The target is phosphopantetheine adenylyltransferase from an unclassified Hydrogenobaculum.

Target sequence: MSQVIYPGTFDPPHLGHLDIVKRASFIFDKVFIAIAKNPHKNPMFEADFRKNLFDKILKAENLKNVYVEIFDTTLVEYAKSKDIKLVIRGVRLFTDFEYELQISMSNYILGGIETLFMMPSQEHIHISSTIVRDLIRYKASLKGFVHPIIEKDVLLS

Starting binder: MDIEELLKVLEELRDDEYYFALGLIGGEWYIIVYRLKSGKMKEKLEEKAEKFKKIISKSFNIDEIEEIDGEELIFFVFKLSEKKKN

Every structure and outcome here is a computed prediction; no binding was measured.

## Arg14 and Gly70

The binder's Arg14 hydrogen-bonds to the target's Tyr108 and forms a salt bridge with Glu114, while Gly70 grazes the target's Glu98. What would you predict for Arg14Asn+Gly70Lys?

A steep decline. The binder docks differently, with Asn14 against the target's Gln122 and Lys70 making no lasting contact. Losing the salt bridge may be responsible.

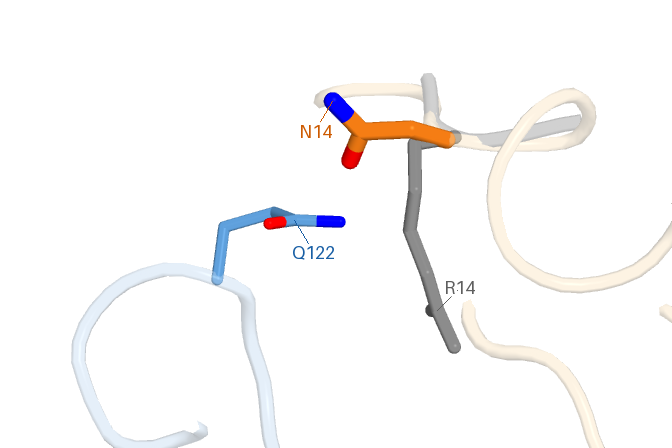
Arg14Asn near the target's Gln122 (blue), with the old binder overlaid on the new pose, old side chain gray and new orange. Each close-up shows one of several predicted models, with close polar atoms joined by dashes; a bond that most other predictions lack is treated as absent in the text.

## Leu22 and Ile25

The binder's Leu22 pairs backbones with the target's Thr115 and Phe117 and rests on Leu116; Ile25 touches the target's Phe94 and Met119. Should we expect Leu22Asp+Ile25Phe to leave binding intact?

No, predicted binding is far worse. The pairing survives and Phe25 reaches more hydrophobic residues, so the likelier culprit is Asp22's charge against the target's nonpolar Leu116.

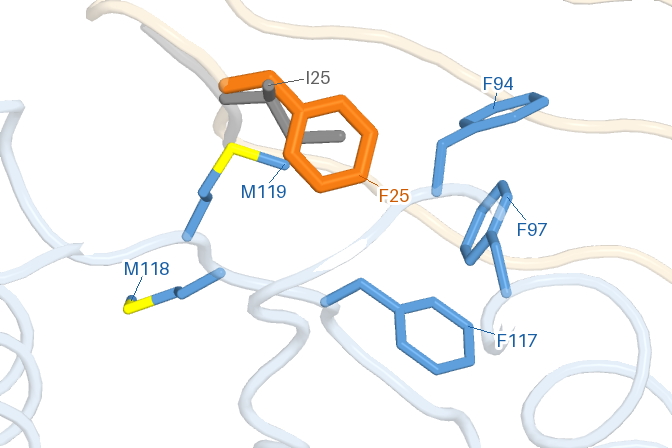
Ile25Phe among the target's Phe94, Phe97, Phe117, Met118 and Met119.

## Lys40 and Phe75

The binder's Lys40 has no lasting target contact, while Phe75 lies against the target's Phe97 and Leu101. Would Lys40Pro+Phe75Ile be a step backward?

No, the prediction improves, and this variant becomes the baseline. Ile75 keeps only Leu101, Pro40 stays off the interface, and the binder's Ile3 gains the target's Ile27. These contacts do not readily explain the improvement.

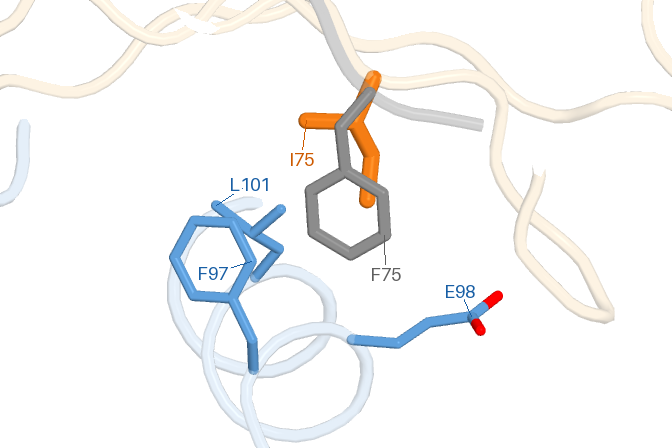
Phe75Ile beside the target's Phe97, Glu98 and Leu101.

## Phe20 and Ile25

The binder's Phe20 skims the target's Ser104 and Glu114, and Ile25 now touches only Met119. Does Phe20Ala+Ile25Phe weaken or strengthen predicted binding?

It strengthens it, and both changes join the baseline. Phe25 contacts the target's Phe94, Phe117, Met118 and Met119, and the binder's Glu11 gains a hydrogen bond to the target's Tyr108. The ring plausibly fills a hydrophobic patch, though Ala20 may contribute.

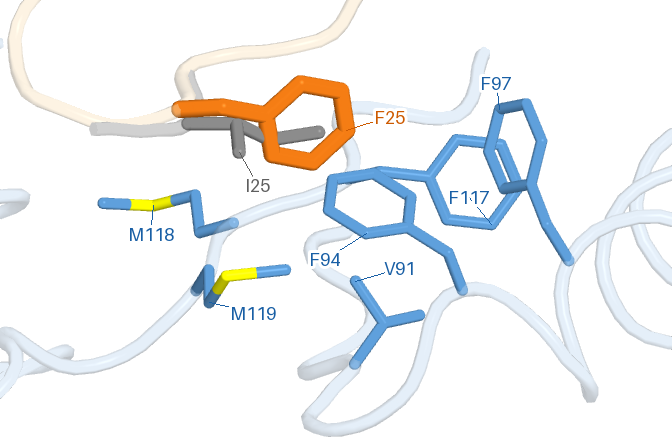
Ile25Phe with the target's Phe94, Phe117, Met118 and Met119.

## Leu7 and Ala21

The binder's Leu7 leans on the target's Glu114, and Ala21 on its Phe117. If you tried Leu7Ala+Ala21Leu, what would you anticipate?

A large predicted decline. Ala7 loses contact, while Leu21 meets the target's Leu101, Thr115 and Phe117. The binder's Tyr19 and Leu36 each lose a contact, suggesting that Leu21 wedges the surfaces apart.

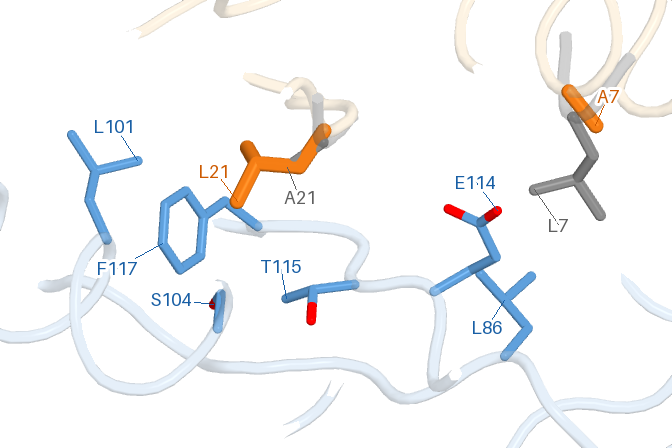
Leu7Ala+Ala21Leu near the target's Leu101, Glu114, Thr115 and Phe117.

## Leu7 and Arg14

The binder's Leu7 and Arg14 both meet the target's Glu114, and Arg14 also touches its Tyr108. Should we expect Leu7Gly+Arg14Glu to alter binding?

Yes, the prediction worsens. Gly7 loses contact, and Glu14 hydrogen-bonds to Tyr108 but brings a negative charge near Glu114. Repulsion is a likely cost, and glycine may also loosen the binder's helix.

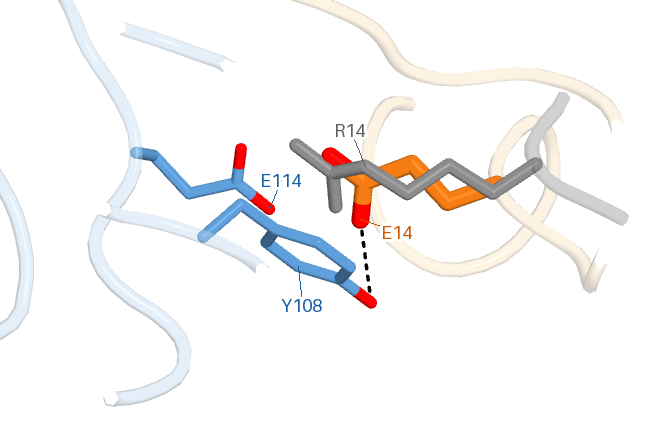
Arg14Glu beside the target's Tyr108 and Glu114.

## Leu10 and Leu22

The binder's Leu10 brushes the target's Glu114, and Leu22 sits on its Leu116. Would Leu10Gln+Leu22Phe set the design back?

Yes, modelled binding worsens. Gln10 hydrogen-bonds to Glu114 and Phe22 adds the target's Leu86, but the binder's Glu11 loses its bond to the target's Tyr108. The new contacts may come at the expense of fit.

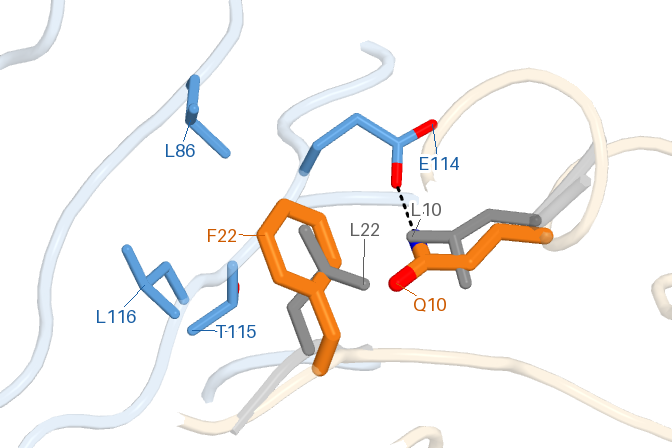
Leu10Gln+Leu22Phe near the target's Leu86, Glu114 and Leu116.

## Tyr34 and Glu72

The binder's Tyr34 rests on the target's Leu101 and Met105, hydrogen-bonding to their backbones; Glu72 bonds to the target's Glu98 and Gln102. Is Tyr34Arg+Glu72Asp predicted to weaken or strengthen binding?

It weakens it. Arg34 forms a salt bridge with Glu98 but gives up Met105 and both backbone bonds, and Asp72 loses contact. The bridge apparently cannot replace that network.

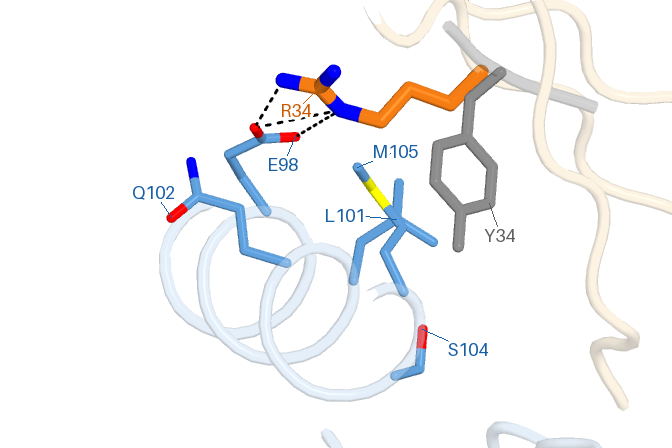
Tyr34Arg beside the target's Glu98, Leu101 and Met105.

## Ala21 and Ile32

The binder's Ala21 touches the target's Phe117, and Ile32 its Phe97 and Leu101. What would you predict for Ala21Gly+Ile32Thr?

A decline. Gly21 only grazes the target's Thr115, and Thr32 keeps just Phe97. Both changes remove nonpolar surface, probably leaving this hydrophobic area underfilled.

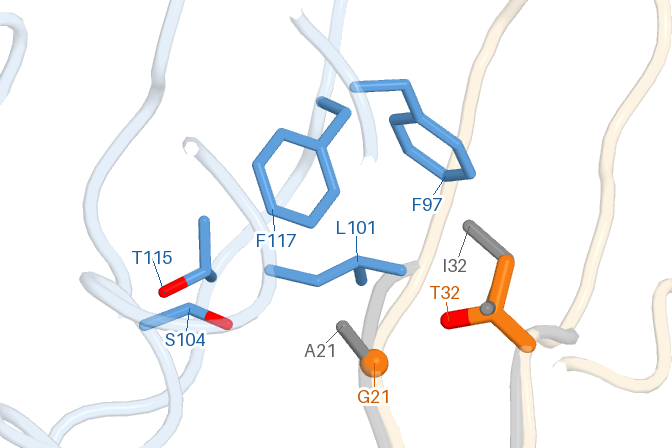
Ala21Gly+Ile32Thr near the target's Phe97, Leu101, Thr115 and Phe117.

## Leu22 and Leu36

The binder's Leu22 covers the target's Leu116, and Leu36 its Met105. Should we expect binding to survive Leu22Gln+Leu36Gln unchanged?

No, it is predicted to worsen. The glutamines keep the same partners, but polar amides are probably poorer companions for these oily side chains.

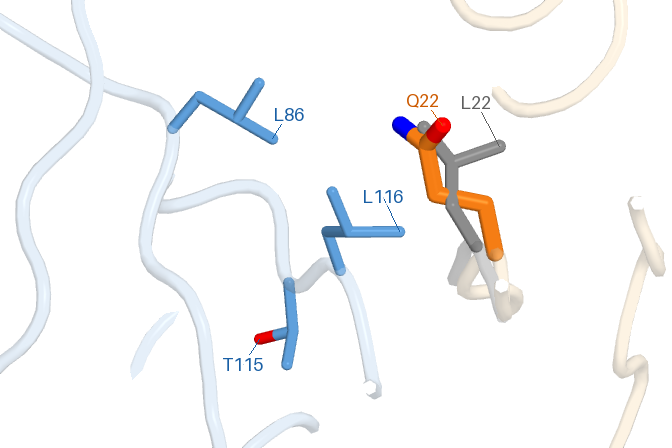
Leu22Gln beside the target's Leu86, Thr115 and Leu116.

## Ile3 and Leu22

The binder's Ile3 touches the target's Ile27 and Phe28, and Leu22 its Leu116. Would Ile3Leu+Leu22Val be a step backward?

No, the prediction is more like standing still, and the baseline stays. Leu3 keeps only Phe28, while Val22 retains Leu116 and the backbone pairing. Modest aliphatic swaps seem tolerated here.

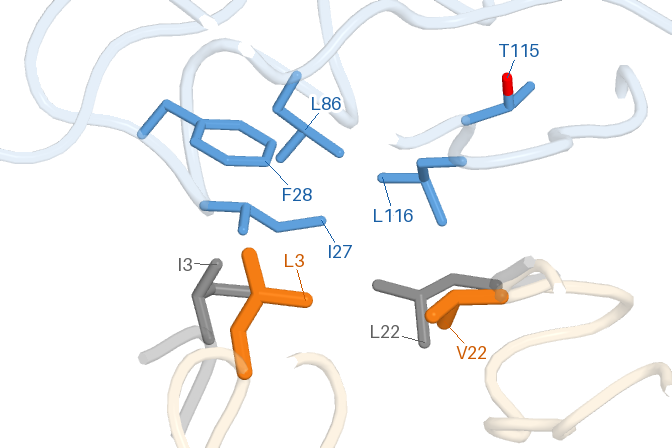
Ile3Leu+Leu22Val near the target's Ile27, Phe28 and Leu116.

## Glu43 and Ser59

Neither Glu43, in a binder loop, nor Ser59, in a binder helix, has a lasting target contact. Does Glu43Ile+Ser59Tyr weaken or strengthen predicted binding?

Neither; it holds about steady, probably because the new side chains also stay off the interface.

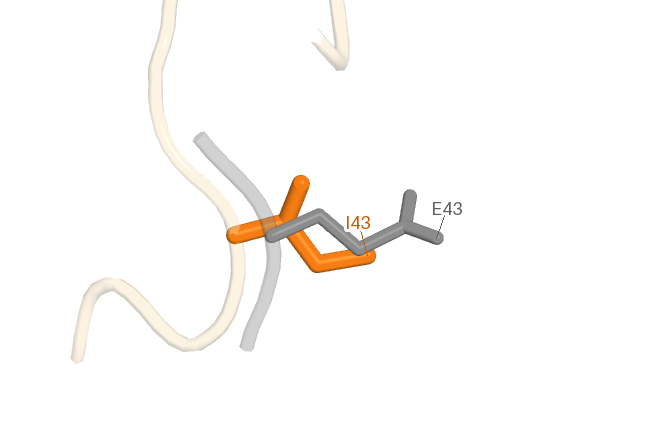
Glu43Ile, with no target residue close enough to draw.

## Ala21 and Leu24

The binder's Ala21 touches the target's Phe117; Leu24 pairs with that residue's backbone and lies on the target's Met118. What would you anticipate from Ala21Arg+Leu24Arg?

A sharp predicted decline. The arginines keep those contacts and Arg24 adds the target's Ile27, but the binder's Glu11 and Tyr19 lose the target's Tyr108. Long, charged side chains likely suit these nonpolar surroundings poorly.

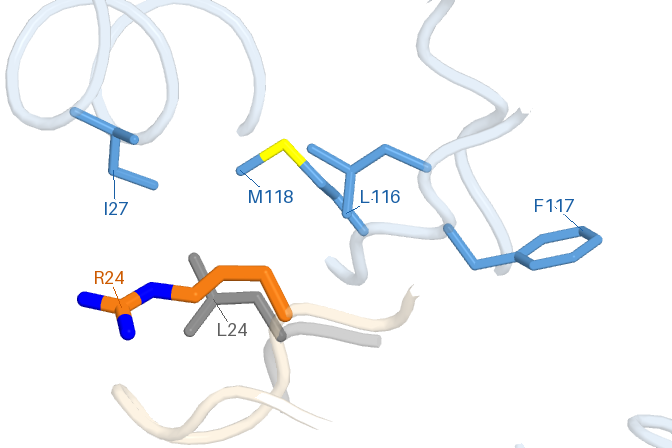
Leu24Arg among the target's Ile27, Phe117 and Met118.

## Ala21 and Leu24 again

The baseline still has Ala21 on the target's Phe117 and Leu24 on its Met118. Should we expect Ala21Asn+Leu24His to leave binding intact?

Yes, the prediction is about level. Asn21 adds a hydrogen bond to the target's Ser104 and His24 reaches its Ile27, perhaps offsetting contacts lost at the target's Met105.

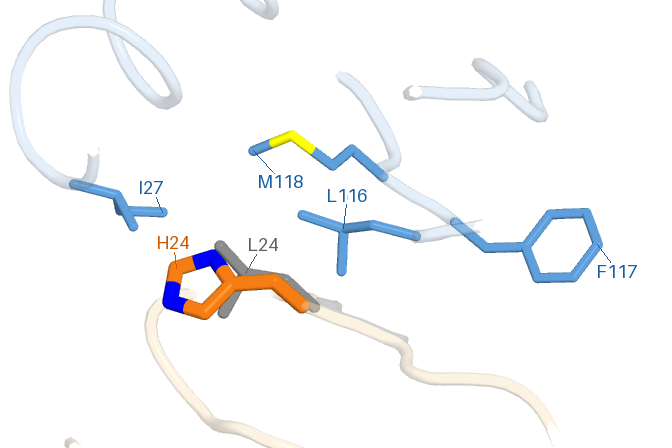
Leu24His among the target's Ile27, Phe117 and Met118.

## Tyr19 and Leu24

The binder's Tyr19 nestles against the target's Met105, Tyr108 and Ile109, and Leu24 against its Met118. Would Tyr19Trp+Leu24Tyr lose ground?

No, predicted binding hardly moves. Trp19 drops Tyr108, while Tyr24 picks up the target's Ile27 as the binder's Ile3 loses it. Both sites appear to have room for these rings.

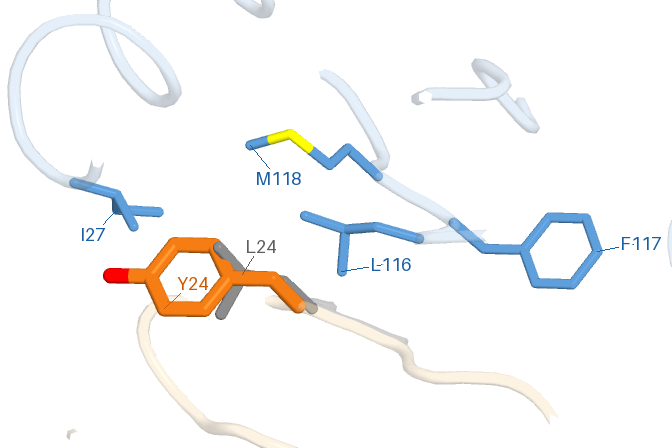
Leu24Tyr among the target's Ile27, Phe117 and Met118.

## Leu10 and Arg14

The binder's Leu10 skims the target's Glu114, while Arg14 forms a salt bridge with it and touches the target's Tyr108. Does Leu10Tyr+Arg14Gln weaken or strengthen modelled binding?

It weakens it greatly. Tyr10 presses on Glu114, and Gln14 keeps Tyr108 without the bridge. Every variant replacing Arg14 has suffered, which points to its charge, though it never changed alone.

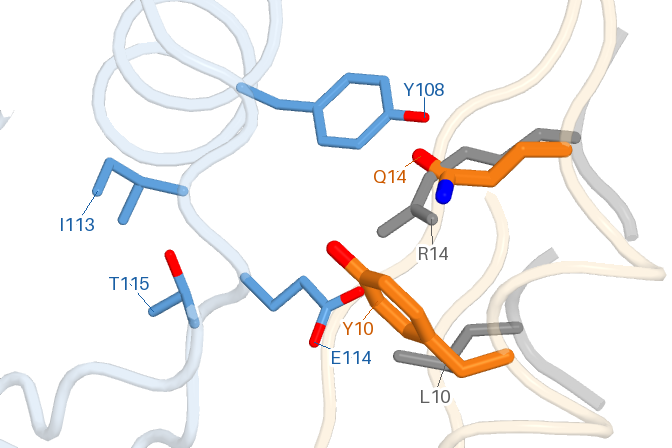
Leu10Tyr+Arg14Gln near the target's Tyr108 and Glu114.

## Leu22 and Tyr34

The binder's Leu22 rests on the target's Leu116, and Tyr34 bonds to the backbones of its Leu101 and Met105. What would you predict for Leu22Ile+Tyr34Lys?

A decline. Ile22 preserves leucine's contacts, but Lys34 merely touches Leu101, and the binder's Glu71 and Glu72 lose their bonds to the target's Glu98. Losing the tyrosine is the likelier cause.

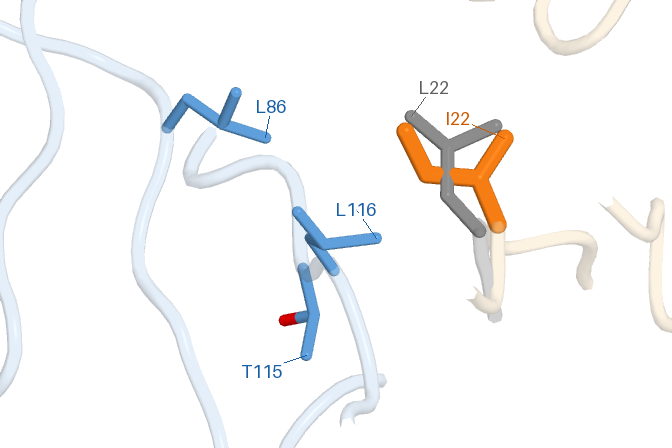
Leu22Ile beside the target's Leu86, Thr115 and Leu116.

## Leu10 and Ile32

The binder's Leu10 grazes the target's Glu114, and Ile32 meets its Phe97 and Leu101. Should we expect Leu10Val+Ile32Met to shift binding?

No, the prediction is essentially unchanged. Val10 remains peripheral, and Met32 trades Leu101 for the target's Phe117, apparently preserving enough hydrophobic cover.

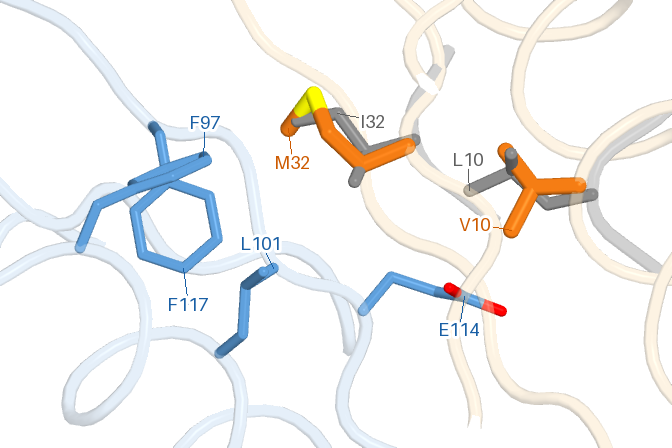
Leu10Val+Ile32Met near the target's Phe97, Leu101, Glu114 and Phe117.

## What the predictions favor

The best design carries Phe20Ala+Ile25Phe+Lys40Pro+Phe75Ile and is predicted to bind far better than the start, with a confidently modelled interface.

Final binder: MDIEELLKVLEELRDDEYYAALGLFGGEWYIIVYRLKSGPMKEKLEEKAEKFKKIISKSFNIDEIEEIDGEELIIFVFKLSEKKKN

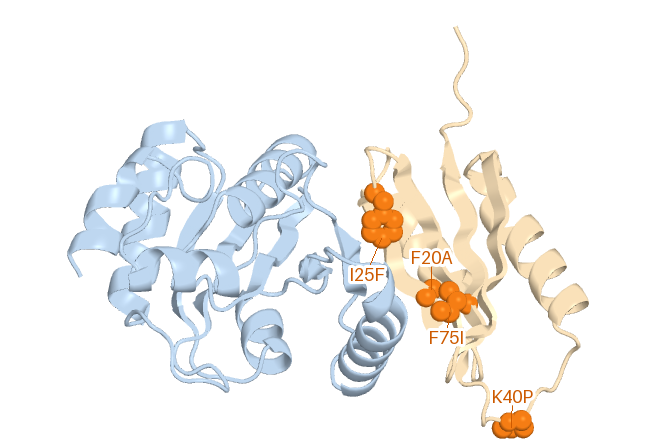
The final complex, with the target pale blue, the binder pale orange and the changed side chains as orange spheres.

The predictions favor a binder strand that pairs with the target's Thr115 and Phe117, surrounded by hydrophobic packing. Along that strand, they favor compact alanine or asparagine at position 21, leucine or valine at 22, and phenylalanine at 25 against the target's Phe94, Phe117, Met118 and Met119. Binder position 24 accepts leucine, histidine or tyrosine, position 32 isoleucine or methionine, and position 19 tyrosine or tryptophan.

The favored polar anchors are the binder's Arg14 at the target's Glu114, Tyr34 at the backbones of Leu101 and Met105, and the loop at 71 and 72 at Glu98 and Gln102. Since changes came in pairs, individual roles remain inferences. The predictions argue against breaking these anchors, shrinking the binder's Leu7, crowding its position 21, or placing charges against the target's hydrophobic strand, even when doing so adds contacts.